Side-chain changes in a nanobody against a phage connector protein

The target is the phage gp6-like head-tail connector protein from Ligilactobacillus.

Target sequence: MEKDDFINSMLTYLHLDDDPETMQELTAIVDGSIATIINGINQSLTYDDLKADNQFIMALRTLVTQTYYDRELANGYSFGFLSYVAPLQAKYSEVGNDDETDS

Starting nanobody, numbered sequentially: QVQLVESGGGLVQAGGSLRLSCAASGSISDNDVVGWYRQAPGKQRELVAAILSRDRIEYADSVKGRFTLSRDNAKNTVYLQMNSLKPEDTAVYYCNVFRNVSYWGQGTQVTVSS

All structures and binding effects described here are predicted by computation, and none has been measured in a laboratory.

Following L52→F in CDR2, the binder is predicted to hold the target about as tightly as the starting sequence, which remains the working design. Leucine rests against target L82, and the larger ring also reaches target Y77, S78 and F79. Binder F98 gains contacts while binder L47 loses some, so the change may simply redistribute the packing.

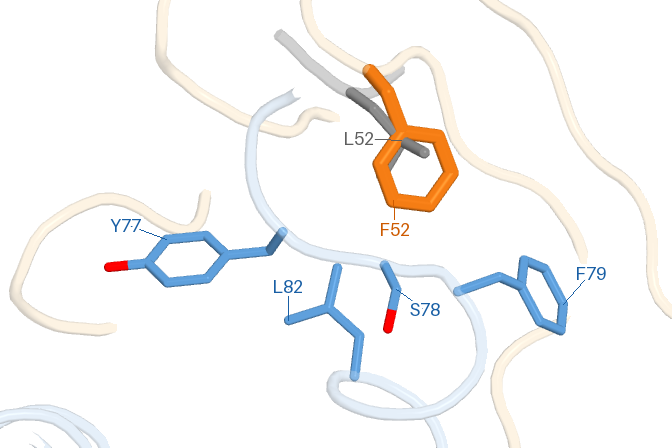
L52→F beside target Y77, S78, F79 and L82, with the old side chain gray, the new one orange and the target blue. In every panel, a dashed line is a polar contact in that particular model; the discussion ignores those that don't recur across predictions.

The binder with V101→L in CDR3 should bind about as avidly as the working design, which stays unchanged. Valine lies against target Q43. The leucine design cannot be placed reliably on the target, so its contacts offer no explanation.

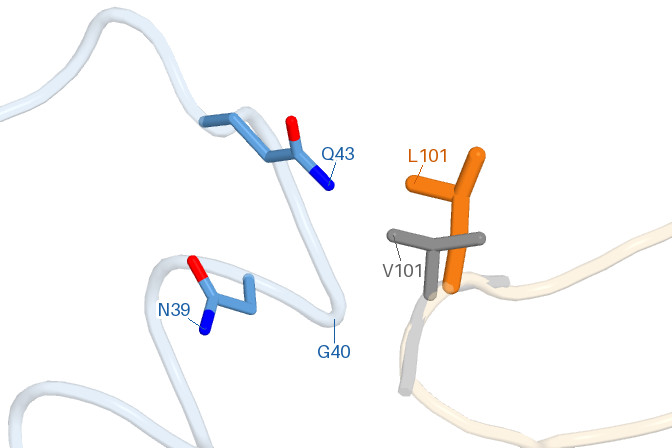
V101→L with target N39, G40 and Q43.

If A50→F is made in CDR2, the working design is expected to remain the better binder. The alanine methyl group already meets target F79, and a phenyl ring may not fit there. Without a dependable model of the new complex, crowding is only an inference.

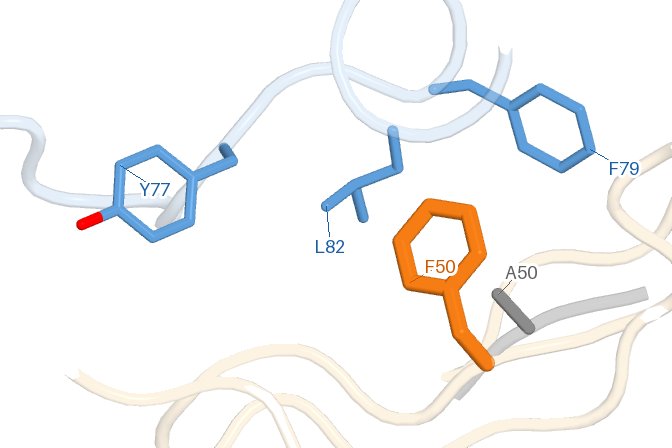
A50→F with target Y77, F79 and L82.

Following L52→E + E58→D, predicted binding weakens. Binder L52 and E58 lie against target L82 and F79, respectively. The changes put a charge beside a nonpolar surface and shorten the other side chain. Either could be costly, and the new binding geometry is uncertain.

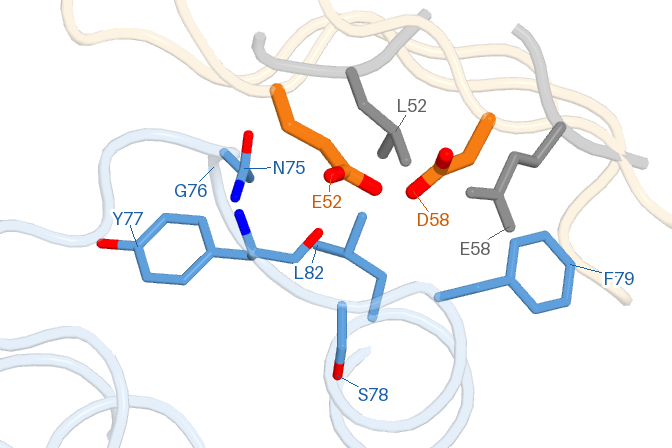
L52→E + E58→D with target N75 through F79 and L82.

The binder with L52→W + E58→V should bind less avidly than the working design. Tryptophan adds bulk near target L82, and valine has less reach than glutamate toward target F79. This complex is also too uncertain to show which change matters.

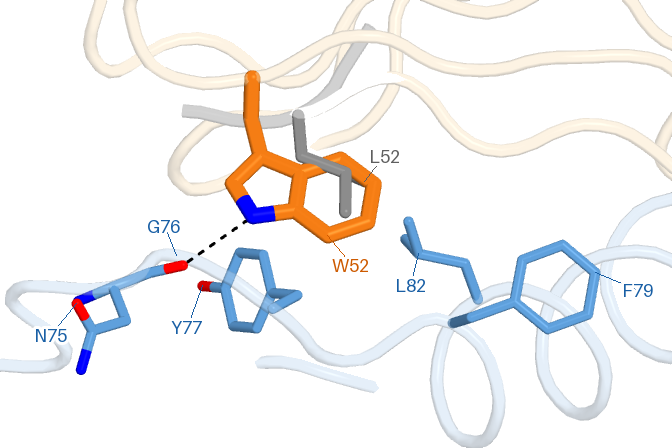
L52→W with target N75, G76, Y77, F79 and L82.

If S53→T + F98→P is made, the working design is expected to be roughly matched, and it is retained. In CDR2, serine only grazes target N75, whereas threonine lies against it and hydrogen-bonds to its backbone. In CDR3, proline exchanges the phenylalanine contacts with target G40 and Y77 for contact with target L82. Binder R54 also gains a hydrogen bond to target N75, so gains and losses may cancel.

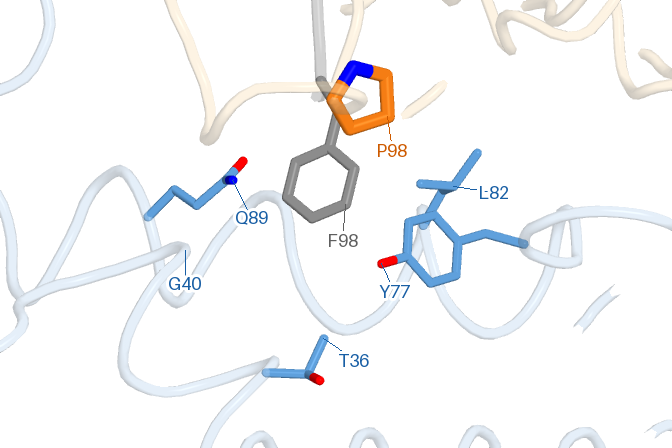
F98→P with target T36, G40, Y77, L82 and Q89.

Following R54→H + Y59→R in CDR2, predicted binding is about the same, and neither change is kept. Binder R54 has no stable contact, and binder Y59 only brushes target F79. Such peripheral positions may tolerate substitution, although the new complex is not modelled reliably.

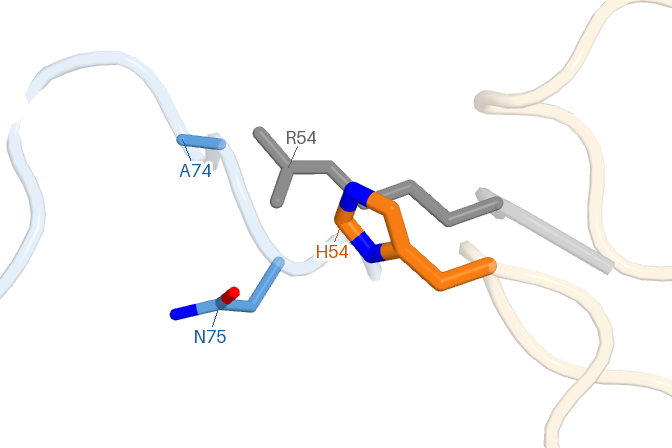
R54→H with target A74 and N75.

The binder with V34→L + F98→W should bind far more avidly, and it becomes the working design. Where phenylalanine meets target G40 and Y77, tryptophan spreads across target T36, G40, F81, L82 and V85. A broad indole ring suits this largely nonpolar helical surface, where glycine leaves room for a close approach. Binder position 34 in CDR1 makes no lasting target contact with either residue. Tryptophan is thus the likelier source of the gain, but an indirect contribution from leucine cannot be excluded.

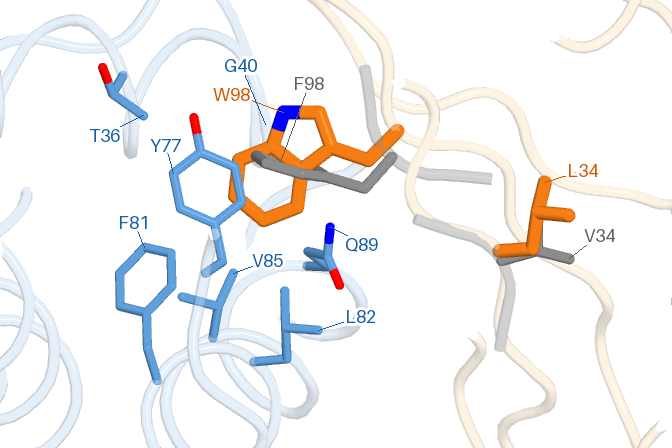
V34→L + F98→W with target T36, G40, Y77, F81, L82, V85 and Q89.

If W98→F + S102→R is made, the working design is expected to be the better binder by a wide margin. Phenylalanine keeps much of the nonpolar contact and meets target Y77, but misses target T36. Binder S102 in CDR3 hydrogen-bonds to target Q89 and the backbone of target G40, whereas arginine merely skims target S93. Binder V101 also leaves target Q43. Both the smaller ring and the lost bonds may contribute.

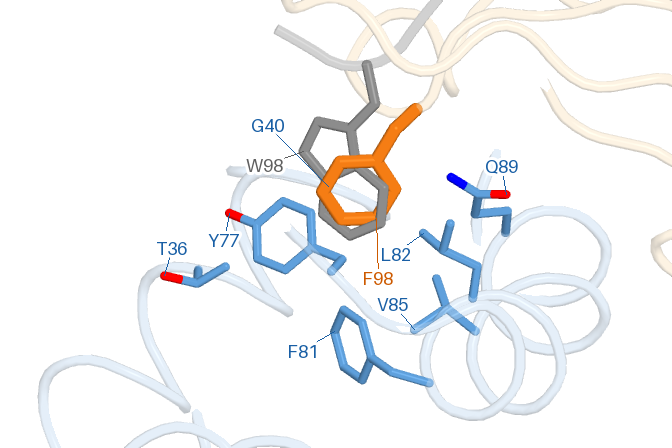
W98→F with target T36, G40, Y77, F81, L82, V85 and Q89.

Following S53→R, the binder is predicted to bind more tightly, and this change joins the working design. Serine scarcely reaches target N75. Arginine lies along target N75 and G76 and hydrogen-bonds to the backbone of target L73. Its length and hydrogen-bond donors appear well suited to a loop with exposed backbone carbonyls, and here the gain belongs to a single change.

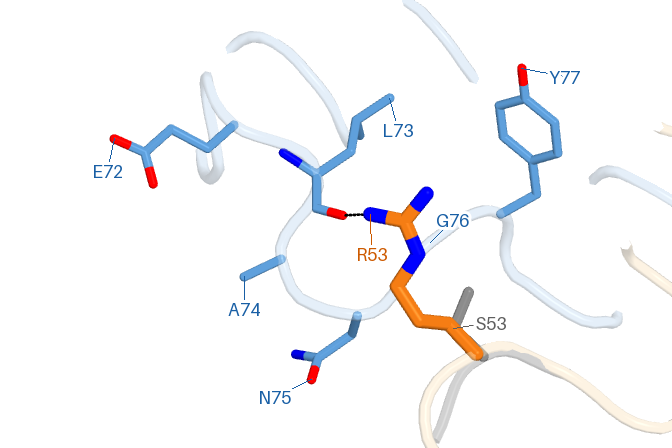
S53→R with the target loop from E72 to Y77.

The binder with L52→T + R54→P should bind less avidly than the working design. Threonine trades leucine's light contact with target Y77, F79 and L82 for contact with target G76 and a hydrogen bond to the target N75 backbone. Proline cannot replace the bond that binder R54 now makes to the backbone of target A74. Binder R53 also loses its hold on target L73 and G76, suggesting that the pair disturbs the fit of CDR2.

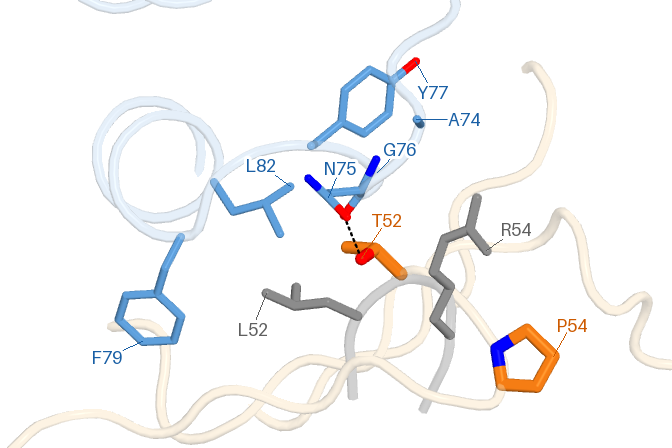
L52→T + R54→P with target A74 through Y77, F79 and L82.

If S102→L + Y103→G is made, the working design is expected to remain the stronger binder. Leucine has no hydroxyl to keep the serine bonds to target G40 and Q89. Binder position 103 stays out of contact, though glycine could loosen CDR3. Binder N100 and V101 lose their hold on target N39, and new contacts, including a bond from the binder W98 backbone to target Q89, apparently do not compensate.

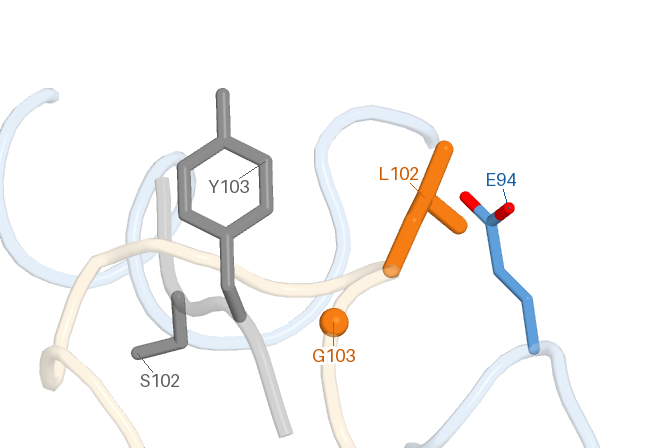
S102→L + Y103→G near target E94, with the old binder overlaid on the new pose.

Following L52→W + Y59→W, predicted binding falls sharply. Unlike the lightly touching leucine, W52 presses against target G76, Y77, F79 and L82 and bonds to the target Y77 backbone. Binder position 59 still only brushes target F79. Meanwhile binder V33 leaves target L82, and binder R53 loses target L73 and N75. The added bulk may displace more useful neighbors.

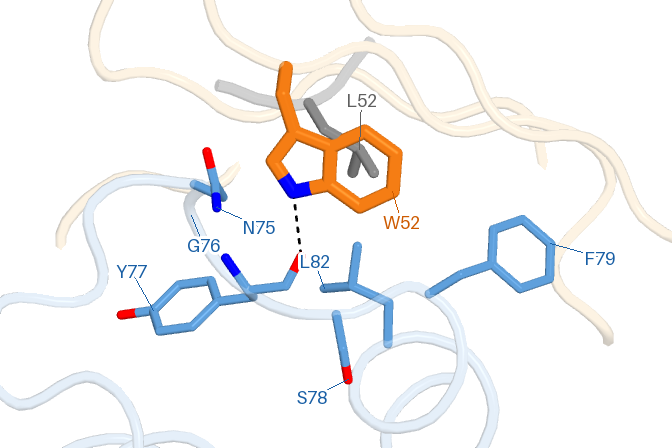
L52→W with target N75 through F79 and L82.

The binder with L52→Y should bind far less avidly than the working design. Tyrosine contacts target Y77, S78 and L82 and bonds to the backbone of target F79. However, binder A50 loses target F79, binder R53 loses target N75, and binder N100 loses its bond to target N39. Phenylalanine was tolerated in the starting sequence, so the cost may come from accommodating the hydroxyl, or from a ring fitting poorly alongside the changes adopted since.

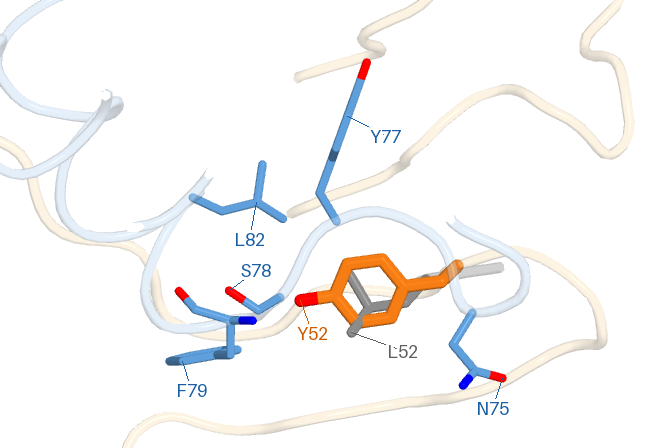
L52→Y with target N75, Y77, S78, F79 and L82.

If V33→T + N100→G is made, the working design is expected to be outperformed, and both changes are carried forward. In CDR1, threonine keeps valine's contact with target L82 but not with target Y77. In CDR3, glycine gives up a hydrogen bond to target N39 and only grazes target N39 and G40. The contacts do not explain the gain. Glycine may ease the turn of the loop, but neither change is tested alone.

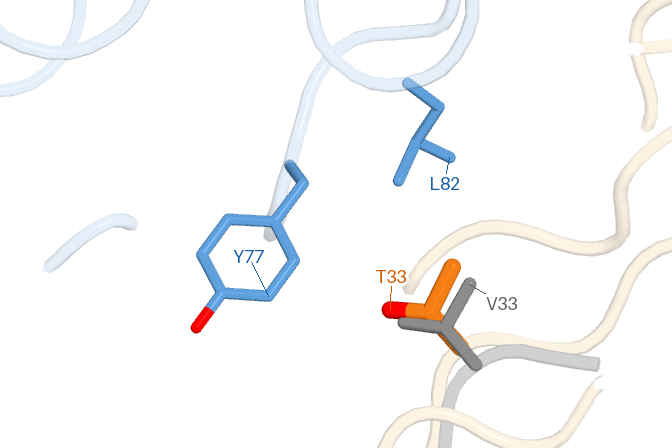
V33→T with target Y77 and L82.

Following E58→D + S102→Y, the binder is predicted to bind much less tightly. Aspartate still meets target F79. Tyrosine abandons the serine bonds to target G40 and Q89, instead lying against target V85, A86 and Q89 and bonding to the backbones of target L82 and A86. Binder W98 loses target T36 and F81, and binder V101 loses target Q43. The large ring plausibly pushes CDR3 out of place, although aspartate may share the cost.

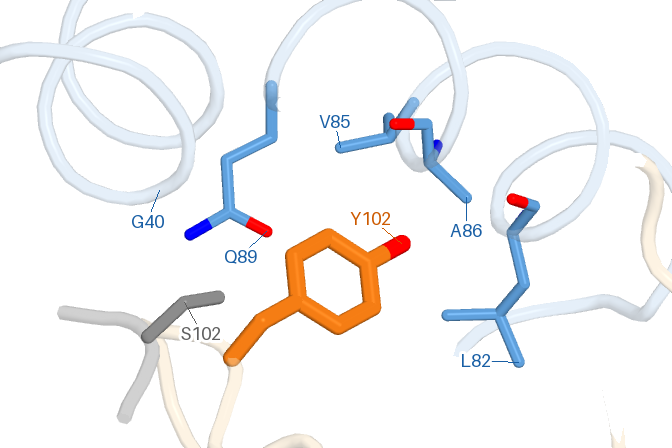
S102→Y with target G40, L82, V85, A86 and Q89.

The binder with T33→G should bind far less avidly than the working design. Without a side chain, this position hardly reaches target L82. Binder D32 gains contact with target Y77, but binder V101 leaves target Q43 and binder S102 loses its bond to target G40. The branched side chain, whether valine or threonine, therefore seems to support CDR3 as well as covering L82.

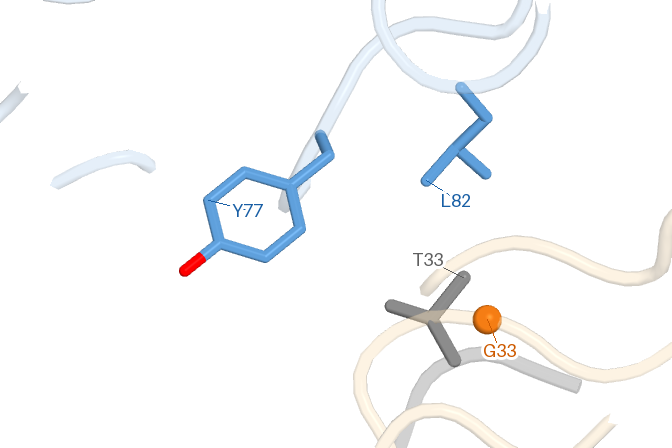
T33→G with target Y77 and L82.

If E58→F + G100→E is made, the working design is expected to remain much the better binder. Phenylalanine meets target F79 as glutamate does, but binder A50 loses that residue and binder L47 loses target S83. Glutamate at position 100 skims target N39 and G40 just as glycine does. Crowding around target F79 or strain in CDR3 could account for the loss.

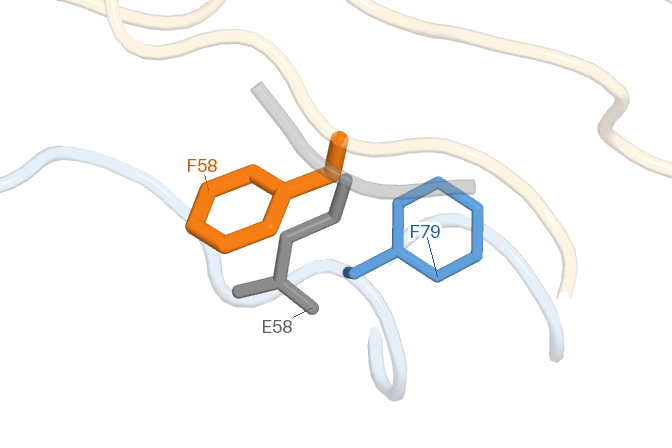
E58→F with target F79.

Following R53→S + W98→F, predicted binding is much weaker, and the working design stands. Serine touches target N75 but reaches neither L73 nor G76. Phenylalanine keeps target Y77, F81 and L82 while losing T36, G40 and V85. Binder V101 and S102 also lose contacts along the target helix carrying G40. The result is consistent with both larger side chains mattering, though it does not separate their effects.

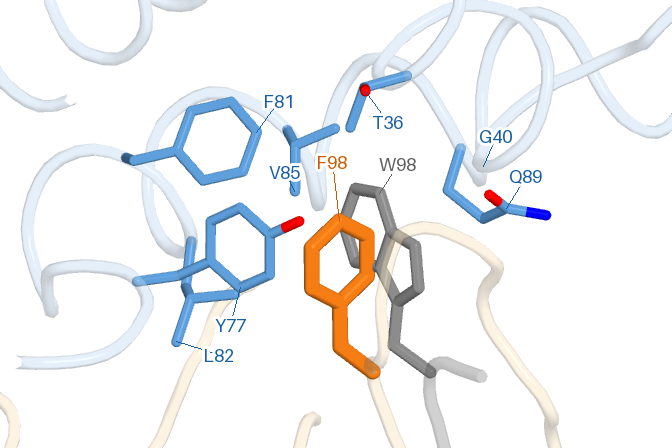
W98→F with target T36, G40, Y77, F81, L82, V85 and Q89.

The best design overall carries V33→T + V34→L + S53→R + F98→W + N100→G. It is predicted to bind far more tightly than the starting nanobody, with a confidently modelled interface.

Final sequence: QVQLVESGGGLVQAGGSLRLSCAASGSISDNDTLGWYRQAPGKQRELVAAILRRDRIEYADSVKGRFTLSRDNAKNTVYLQMNSLKPEDTAVYYCNVWRGVSYWGQGTQVTVSS

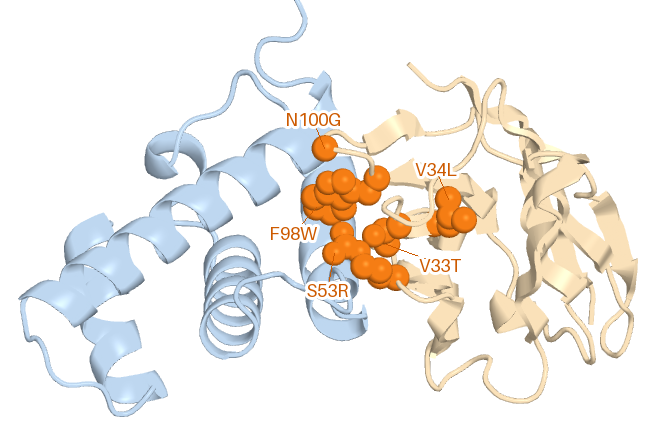
The whole final complex, with the target pale blue, the binder pale orange and side chains that differ from the start as orange spheres.

For this target, the predictions favor a broad aromatic side chain, tryptophan, at binder position 98, covering target T36, G40, Y77, F81, L82 and V85. They favor a long hydrogen-bond donor, arginine, at 53 to reach the target loop at L73 through G76, with binder R54 bonding to target A74 alongside it. A small hydroxyl-bearing serine at 102 links target G40 and Q89, and a small branched residue at 33 covers target L82. Leucine at 34 and glycine at 100 belong to favored combinations, though their separate roles are unresolved.

Binder L47, A50 and E58 surround target F79, while binder V101 meets target N39 and Q43. Framework residues Y37, Q44, R45 and W104 extend the interface along the target helix from A86 to A90, with binder Q44 also bonding to target Q55.

The predictions argue against phenylalanine at 50, tyrosine at 52 and glycine at 33, each unfavorable alone. With less certainty, because they come paired with other changes, they also disfavor tryptophan or small polar and acidic residues at 52, larger residues at 102 and replacements for E58. Added contacts appear worthwhile only when neighboring residues keep their hold on the target.